The target is a phosphoglycerate mutase family protein from land plants (Embryophyta), possibly a single domain of it: MEEERSPPPLKNCYWVLRHGRSVPNEIGLIVSHKSNGTLPQHGLAEGGFVQAKAAGEIFLKQLEEHGSFKNVAICSSPFTRTMETANCVAEVLKRAYENLEIKVLDELRERYFGPALELQSHLHYAEIWEIDARNPLVGPEGGESVADVAKRVAAVIPQLELQHEGYAILLVSHGDTLQILQTITKAAEVSRIKTDSEEYVSILSQHRKFALLTGELRRLA

The starting binder is a nanobody of 123 residues: EVQLVESGGGLVKPGGSLRLSCAASGFTFSDYAMAWFRQAPGKEREFVSAISRSGRTHYARSVKGRFTISRDNAKNSLYLQMNSLRAEDTAVYYCAARKYRDDDPDYVGKYYWGQGTLVTVSS

A model of the two together, with the target as the first chain:
């Protein structure tokens, strides 16, 4: 294995979508553990459904512009706010794609910020962002670091590549998780940076530069 | 000029009830999510309950089933009905208002705060 090859071209096209505006967004509450994120009361706010339907319209338009995809897959975090967003998009896409299914991928769940911060004010995010900038290998107590999330989302695209060919694939997820997914995807494309290097750690500390607004659709690859 | 004025606090025995009110002015009340927080002596301010613009409610685990949050948009008022009160519910209770901004991905949220009303639960 003397020769390191570029990763093979992707067989599928990928988009990311941050869930629409949620009730936790509106009330300023951290909802990051699966046991809370899957509860019905932590779903989309009214404006979030509007955002999700608009994202579906934009996605459909982009699918038409890129060519005729025969198959579309929607993969979602199990959280209520992401599932409701994915359902809104699927409803829009029924105009052109009859056999849509939403796959639930636990790896797309939000970054867990630990038991001390769960169901607490969003004001605590500023402290987490300082930790991330200083050392992305460190997380809040009992929660996930940026690197922990990077490790679990790194398998998402490779696994989908094994199971799909010629698909348009939409990944519906959360703020931190999608920031980190975009970060590691760009690092792999541009610099072939090794996952245990100081350069990789430095890139992870900057994950917030890939932030998405609620309901924002973005082409990943 | 956002103003939130709490009232209804007082001394009550364990097992008793109180109803807190928050009168709001200086903003369009129906555009805001509203919340109650509390702060016991020597402790950090903690979340108690919230209600979205559309009336969806959330409660901290320690108060769920005992406290009921509600809002009356016509009267620009927020309420907290507190039943089955316990000594550990003793705190200054704060009304809070928050409006989410769709144009800021890093929006942490800014609360407007009232001055608080004291609830003492004691034998």
């Amino acid at each position: 294995m003397e020769e390191e090859r570029s990763p093979p071209p992707l067989k599928n096209c990928y988009w990311v979508l941050r869930h629409g505006r949620s009730v936790p967004n509106e009330i300023g509450l951290i909802v990051s553990h699966k046991s809370n994120g899957t509860l019905p009361q932590h779903g989309l706010a009214e404006g979030g459904f509007v955002q999700a339907k608009a994202a579906g319209e934009i996605f459909l338009k982009q699918l038409e512009e890129h060519g005729s995809f025969k198959n579309v897959a929607i993969c979602s975090s199990p959280f209520t706010r992401t599932m409701e967003t994915a359902n809104c998009v699927a409803e829009v896409l029924k105009r052109a794609y009859e056999n849509l299914e939403i796959k639930v991928l636990d790896e797309l769940r939000e970054r867990y910020f630990g038991p001390a911060l769960e169901l607490q004010s969003h004001l605590h995010y500023a402290e987490i962002w300082e930790i991330d900038a200083r050392n992305p290998l460190v997380g809040p107590e009992g929660g996930e670091s940026v690197a922990d999330v990077a490790k679990r989302v790194a398998a998402v695209i490779p696994q989908l590549e094994l199971q799909h060919e010629g698909y348009a694939i939409l990944l519906v997820s959360h703020g931190d998780t999608l920031q980190i997914l975009q970060t590691i995807t760009k690092a792999a494309e541009v610099s072939r940076i090794k996952t245990d290097s100081e350069e990789y750690v430095s890139i992870l500390s900057q994950h917030r530069k890939f932030a998405l607004l609620t309901g924002e659709l973005r082409r990943l690859a | 000029e956002v103003q939130l004025v709490e009232s209804g606090g007082g001394l009550v025995k364990p097992g008793g009830s109180l109803r807190l009110s928050c009168a709001a002015s200086g903003f369009t009340f129906s555009d805001y999510a509203m919340a109650w927080f509390r702060q016991a002596p020597g402790k950090e301010r903690e979340f108690v309950s919230a209600i979205s613009r559309s009336g969806r409610t959330h409660y901290a685990r320690s108060v769920k089933g005992r406290f009921t949050i509600s809002r009356d948009n016509a009267k620009n008022s927020l309420y907290l009905q507190m039943n089955s009160l316990r000594a550990e519910d003793t705190a200054v209770y704060y009304c809070a208002a928050r409006k989410y901004r769709d144009d800021d991905p890093d929006y942490v949220g800014k609360y407007y705060w009232g001055q608080g009303t004291l609830v003492t639960v004691s034998s």

The site includes target residues Arg21 to Leu29, helical residues His122, Leu123 and Trp129, and the stretch from Arg208 to Thr214. The nanobody meets it mainly through its CDR2 and CDR3 loops. Numbering is sequential along each chain and follows no antibody scheme.

All structures and outcomes here are model predictions, untested by experiment. Mutations are always in the binder, and each variant is built on and compared with the working design, the best so far.

We begin with Tyr100Thr and Asp102Met in CDR3. Tyr100 lies against target Arg21, Asn25, Glu26 and Thr214, while Asp102 forms a salt bridge with target Arg21 and a hydrogen bond to target Gln51. Carrying both mutations, the binder is predicted to interact far more weakly than the starting design. It cannot be placed reliably, and either the lost ring or the lost charge could be responsible.

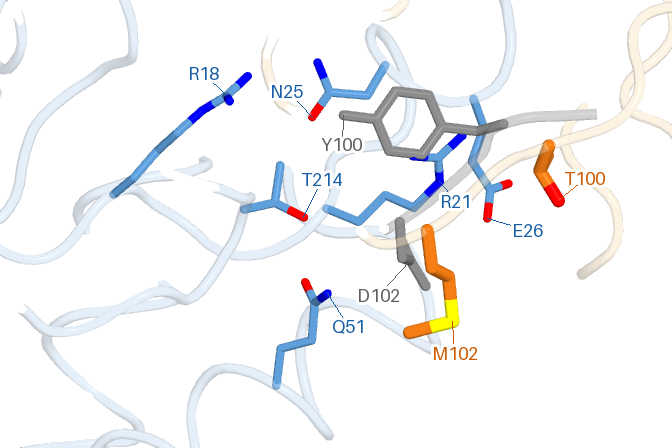
Tyr100Thr and Asp102Met, with old side chains gray, new ones orange, and target residues including Arg21, Glu26 and Gln51 blue. In every panel, a dashed line is a polar contact in that particular model; the text goes by what most predictions agree on, which may be fewer bonds.

The next variant pairs Tyr100Thr with Arg98Ala. Arg98, also in CDR3, hydrogen-bonds to the backbone of target Asn25 and Glu26 and rests on target Ile27 and Gly28. The model says the pair greatly weakens the interface. No dependable pose emerges, plausibly because both replacements are too short to preserve the original contacts.

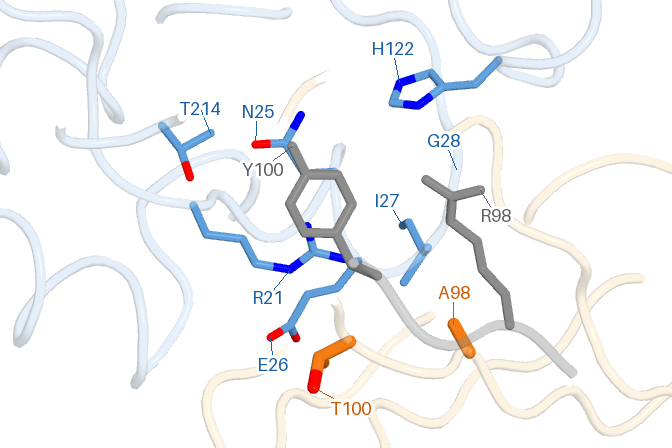
Arg98Ala and Tyr100Thr near target Asn25, Glu26, Ile27 and Gly28.

Ala50Met lengthens a small CDR2 residue that touches target Ile27. This binder is expected to bind less avidly than the working design. Methionine keeps that contact and also reaches target Gly28, so added contact need not help; the space may suit a smaller group.

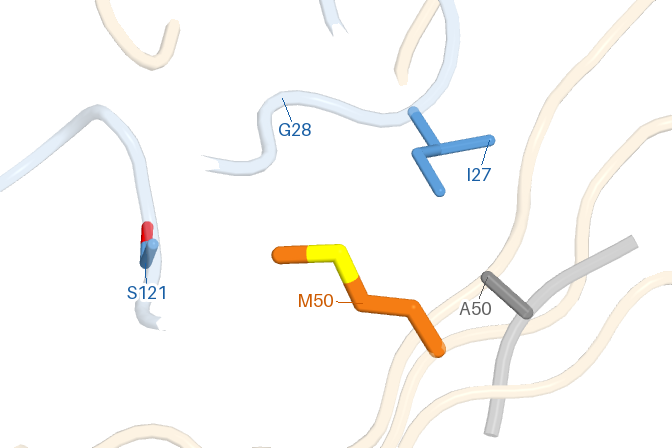
Ala50Met with target Ile27, Gly28 and Ser121.

Ala50Val puts a branched side chain at the same spot beside target Ile27. In the prediction, it falls far behind the working design, and its placement is uncertain. Since valine is smaller than methionine, size alone cannot explain this. Branching next to the backbone may leave it less able to bend out of the way.

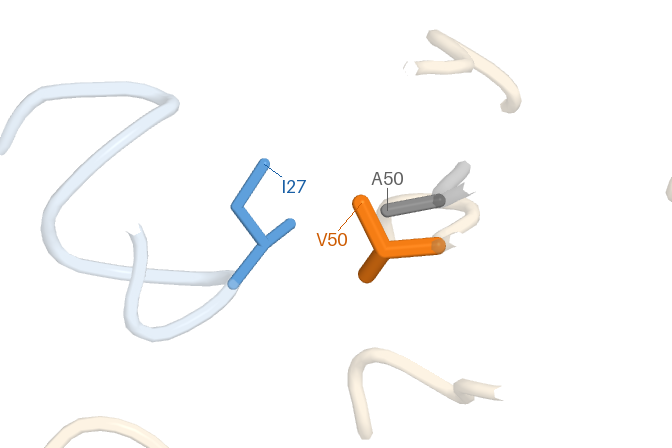
Ala50Val beside target Ile27.

Tyr100Ser comes with Val108Pro, replacing both the aromatic ring and a CDR3 valine that nestles against target His122, Leu123 and Trp129. With these mutations, the computed interaction is far weaker than that of the working design. There is no trustworthy pose to inspect, though packing may suffer at both patches.

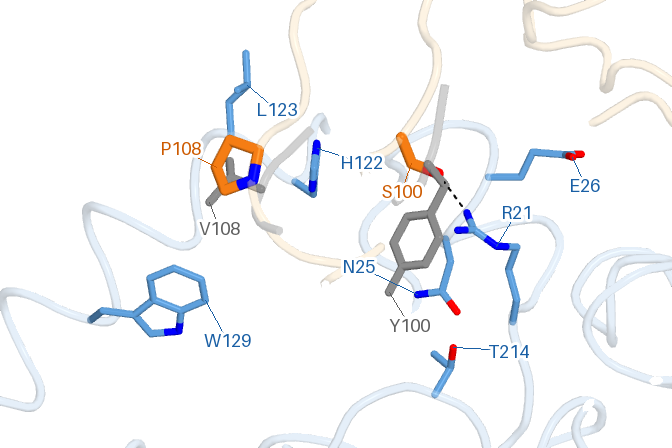
Tyr100Ser and Val108Pro with target residues including Arg21, Glu26, Leu123 and Trp129.

Arg56Thr shortens a CDR2 residue that lies on target Val23 and hydrogen-bonds to the backbone of target Pro40, Gln41 and Leu44. The model says this strengthens the interface, and the variant becomes the working design. Threonine only grazes target Val23 and Gln41, while binder Trp113 gains contact with target Leu123. The contacts do not readily explain the gain; perhaps immobilizing and desolvating arginine costs more than its hydrogen bonds repay.

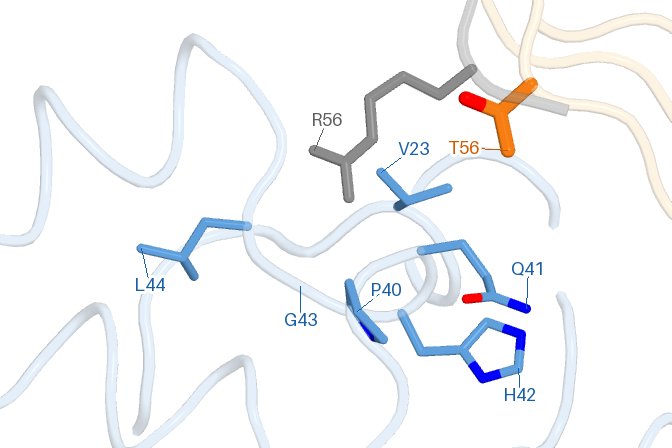
Arg56Thr near target Val23 and Pro40 to Leu44.

With Thr56 in place, consider Asp103Ile and Pro105Glu in CDR3. Asp103 brushes target Leu213, and Pro105 sits against target Ala211 and Leu213. This binder is expected to bind far less avidly than the working design. The model finds no convincing arrangement. Losing proline's rigidity or bringing charge to a nonpolar patch could matter, but the two mutations cannot be separated.

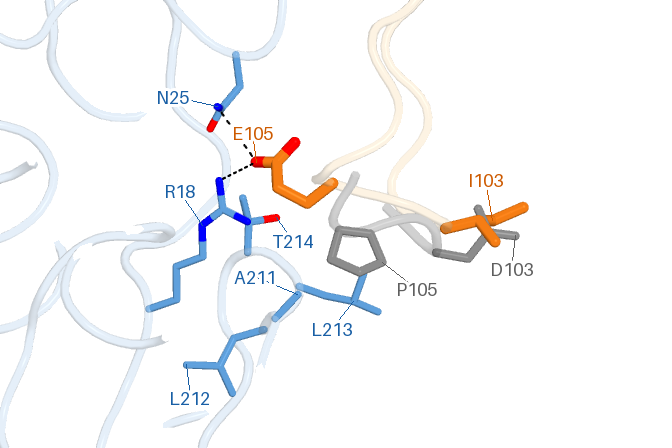
Asp103Ile and Pro105Glu near target Ala211 to Thr214.

Ile51Phe in CDR2 and Asp104Gly in CDR3 alter residues that only skim target Ile27 and Leu213, respectively. The pair is predicted to underperform the working design by a wide margin. Phe51 has no persistent target contact, and Gly104 remains marginal. Among other shifts, binder His58 trades target Leu29 for Val23 and Gln41, and binder Tyr100 loses target Thr214, suggesting altered loop positions.

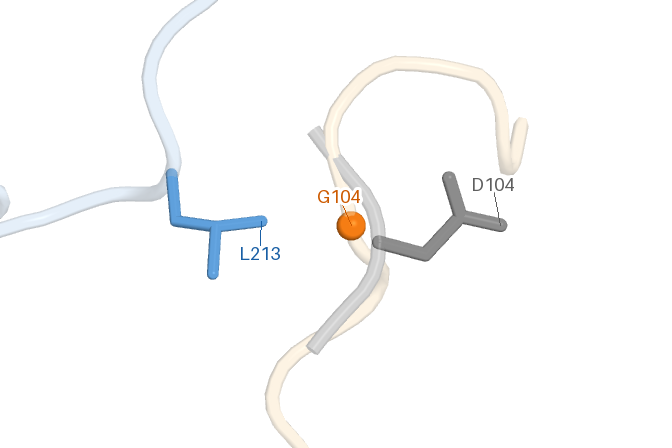
Asp104Gly beside target Leu213.

His58Leu and Pro105Phe change a CDR2 histidine lying on target Ile27 and Leu29, and the proline on target Ala211 and Leu213. Carrying both, the binder forms a far weaker modelled interaction than the working design. Both positions keep their partners, with Leu58 adding target His42 and Phe105 adding target Leu212. However, binder Asp106 switches its salt bridge from target Arg208 to Arg18, and some packing on target His122 and Leu123 is lost, so CDR3 may be displaced.

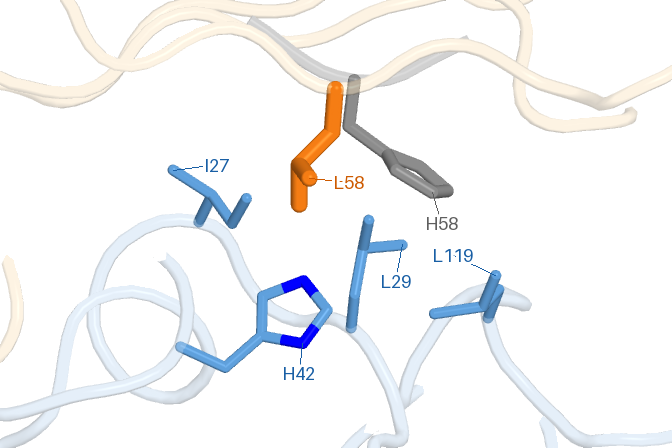
His58Leu with target Ile27, Leu29, His42 and Leu119.

Pro105Met changes only the proline beside target Ala211 and Leu213. The model says this greatly weakens the interface. Methionine retains those contacts, and binder Tyr107 gains target Arg18 and Tyr125. Proline's constraint on the backbone is probably what matters, which would also fit the glutamate and phenylalanine variants.

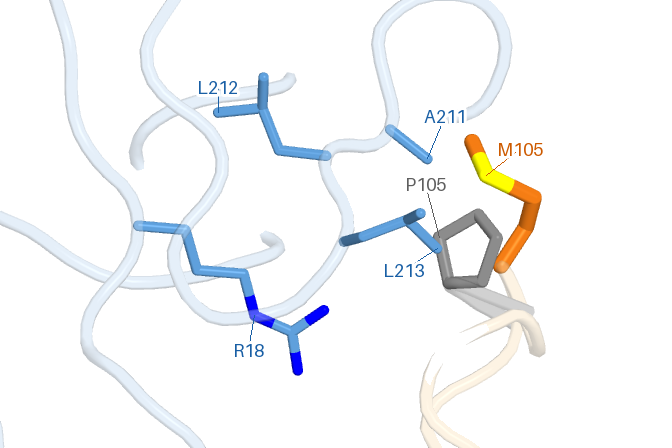
Pro105Met with target Arg18, Ala211, Leu212 and Leu213.

Asp102Leu removes the carboxylate that engages target Arg21 and Gln51. The resulting binder is expected to bind far less avidly than the working design. Leucine still touches target Arg21 but can neither balance its charge nor accept a hydrogen bond, which points to a need for polar complementarity here.

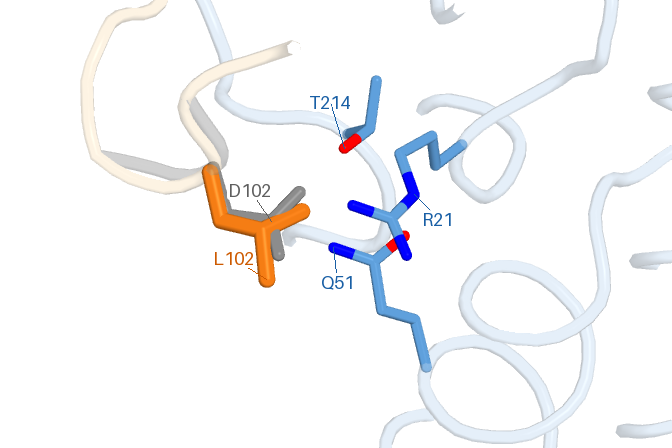
Asp102Leu with target Arg21, Gln51 and Thr214.

Val108Pro now appears alone, replacing a valine that in this design contacts target His122, Leu123, Tyr125 and Trp129. Its predicted standing is below the working design. Proline keeps only target Trp129, binder Pro105 loses target Ala211, and binder Asp106 exchanges target Arg208 for Arg18. Poorer coverage of this largely hydrophobic patch is a likely cause.

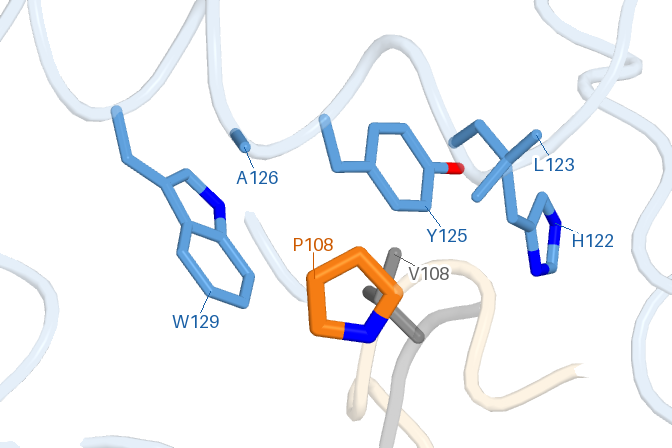
Val108Pro near target His122, Leu123, Tyr125 and Trp129.

His58Leu is also tried alone, at the position facing target Ile27 and Leu29. With leucine there, the computed interaction is far weaker than that of the working design. The local contacts persist, and only the contact between binder Trp113 and target Leu123 disappears. That hardly explains so large a drop; histidine's flat shape or polarity may matter.

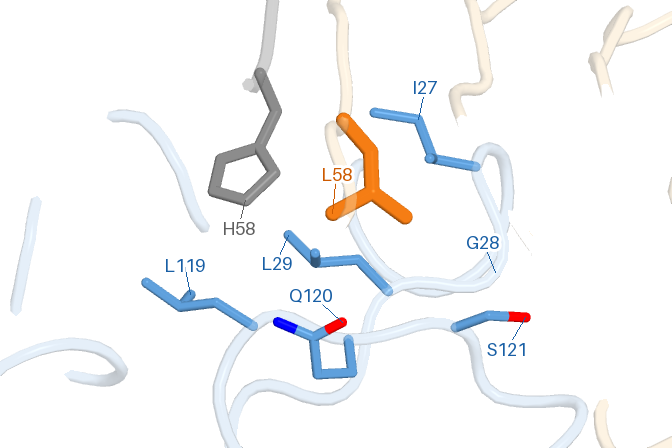
His58Leu near target Ile27 to Leu29 and Leu119 to Ser121.

Ile51Asn makes polar a residue that scarcely reaches target Ile27. The model says it weakens the interface. Asparagine stays just as peripheral, while binder Tyr100 loses target Thr214, as in the variant containing Phe51. Isoleucine may serve mainly to support the binder's own structure.

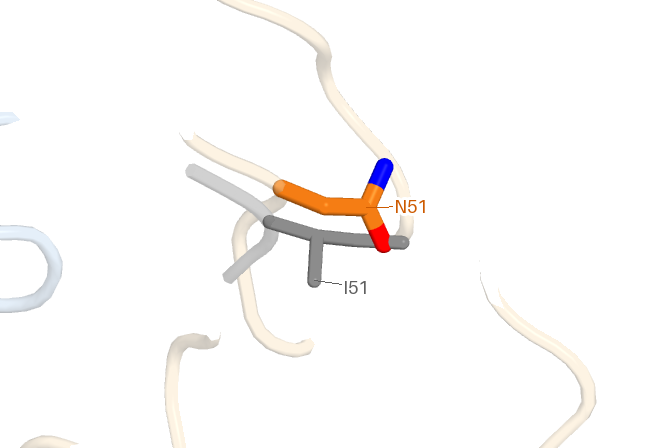
Ile51Asn, with no target residue near enough to be drawn.

Asp102Tyr is combined with Tyr111Gln. Asp102 pairs with target Arg21 and Gln51, while Tyr111 in CDR3 hydrogen-bonds to the backbone of target Ile27 and leans on target Leu123. This binder is expected to bind far less avidly than the working design. Its pose is unresolved. Losing the salt bridge would fit the Asp102Leu result, leaving the effect of Gln111 unknown.

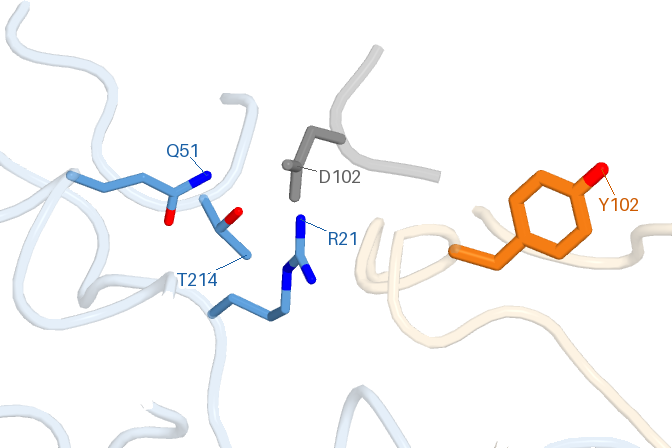
Asp102Tyr laid onto the earlier design's pose, with target Arg21, Gln51 and Thr214.

Thr56Ile and Tyr100Trp enlarge the threonine that grazes target Val23 and Gln41, and the ring against target Arg21, Asn25, Glu26 and Thr214. The pair is predicted to outperform the working design, and both mutations are carried forward. Ile56 settles against target Val23 and Trp100 keeps the tyrosine's partners, although binder Trp113 leaves target Leu123. Better nonpolar packing, a broader ring, or both could account for the gain.

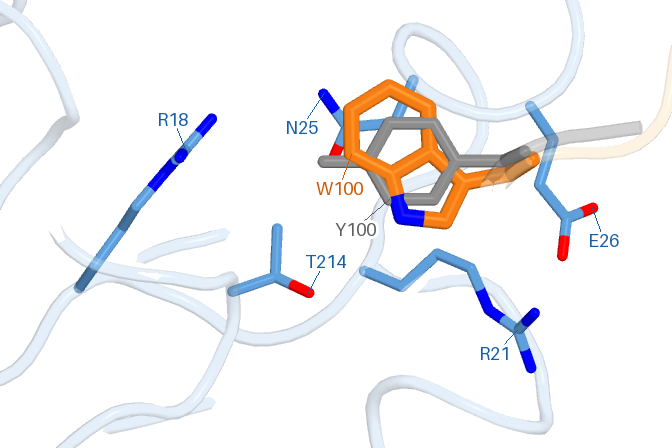
Tyr100Trp with target Arg18, Arg21, Asn25, Glu26 and Thr214.

Arg98Asp reverses the charge of the residue that bonds to the backbone of target Asn25 and Glu26 and touches target Gly28. Carrying it, the binder has a far weaker predicted interaction than the new working design. Asp98 instead hydrogen-bonds to target His122, and binder Trp100, Asp102 and Pro105 lose target Glu26, Gln51 and Ala211, respectively. Like alanine, aspartate lacks arginine's reach and hydrogen-bond donors, which probably anchor CDR3.

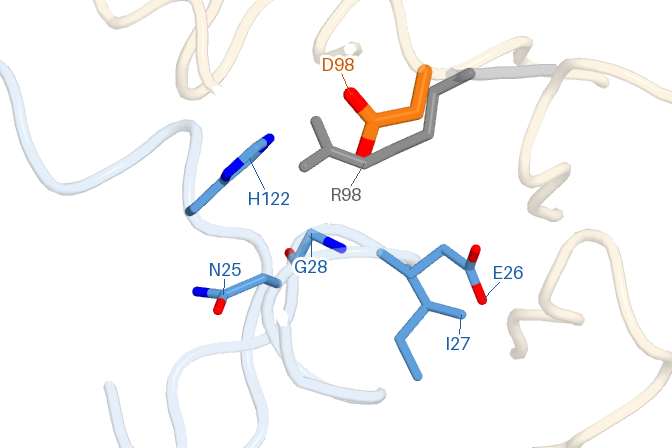
Arg98Asp near target Asn25 to Gly28 and His122.

The best design overall differs from the start by Arg56Ile and Tyr100Trp, and is predicted to bind far better: EVQLVESGGGLVKPGGSLRLSCAASGFTFSDYAMAWFRQAPGKEREFVSAISRSGITHYARSVKGRFTISRDNAKNSLYLQMNSLRAEDTAVYYCAARKWRDDDPDYVGKYYWGQGTLVTVSS

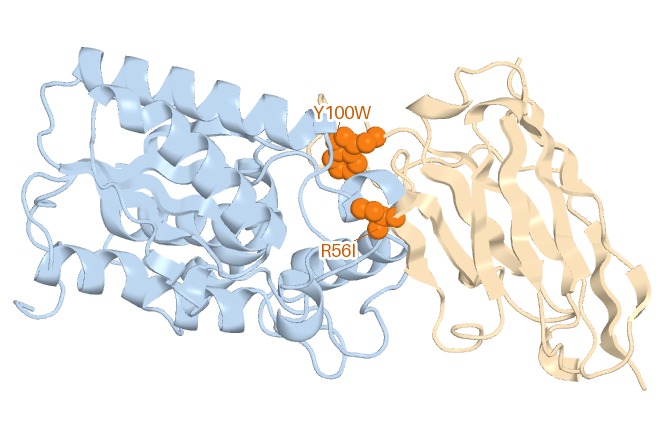
The final complex, with the target pale blue, the binder pale orange, and side chains that differ from the start as orange spheres.

For this target, the predictions favor a CDR3 that combines polar anchors with close packing. On the binder, that means Arg98 donating hydrogen bonds to the target backbone, Asp102 pairing with target Arg21, and a large aromatic residue at position 100. Rigid Pro105 suits target Ala211 and Leu213, and Val108 suits the patch around target Trp129. Binder Asp106 and Tyr111 also make polar contacts, though neither is mutated alone.

In CDR2, the predictions favor small Ala50, retention of Ile51 and His58, and an uncharged threonine or isoleucine at position 56 near target Val23. They argue against removing the charged anchors, enlarging position 50, or replacing Pro105, even when a new side chain touches more of the target.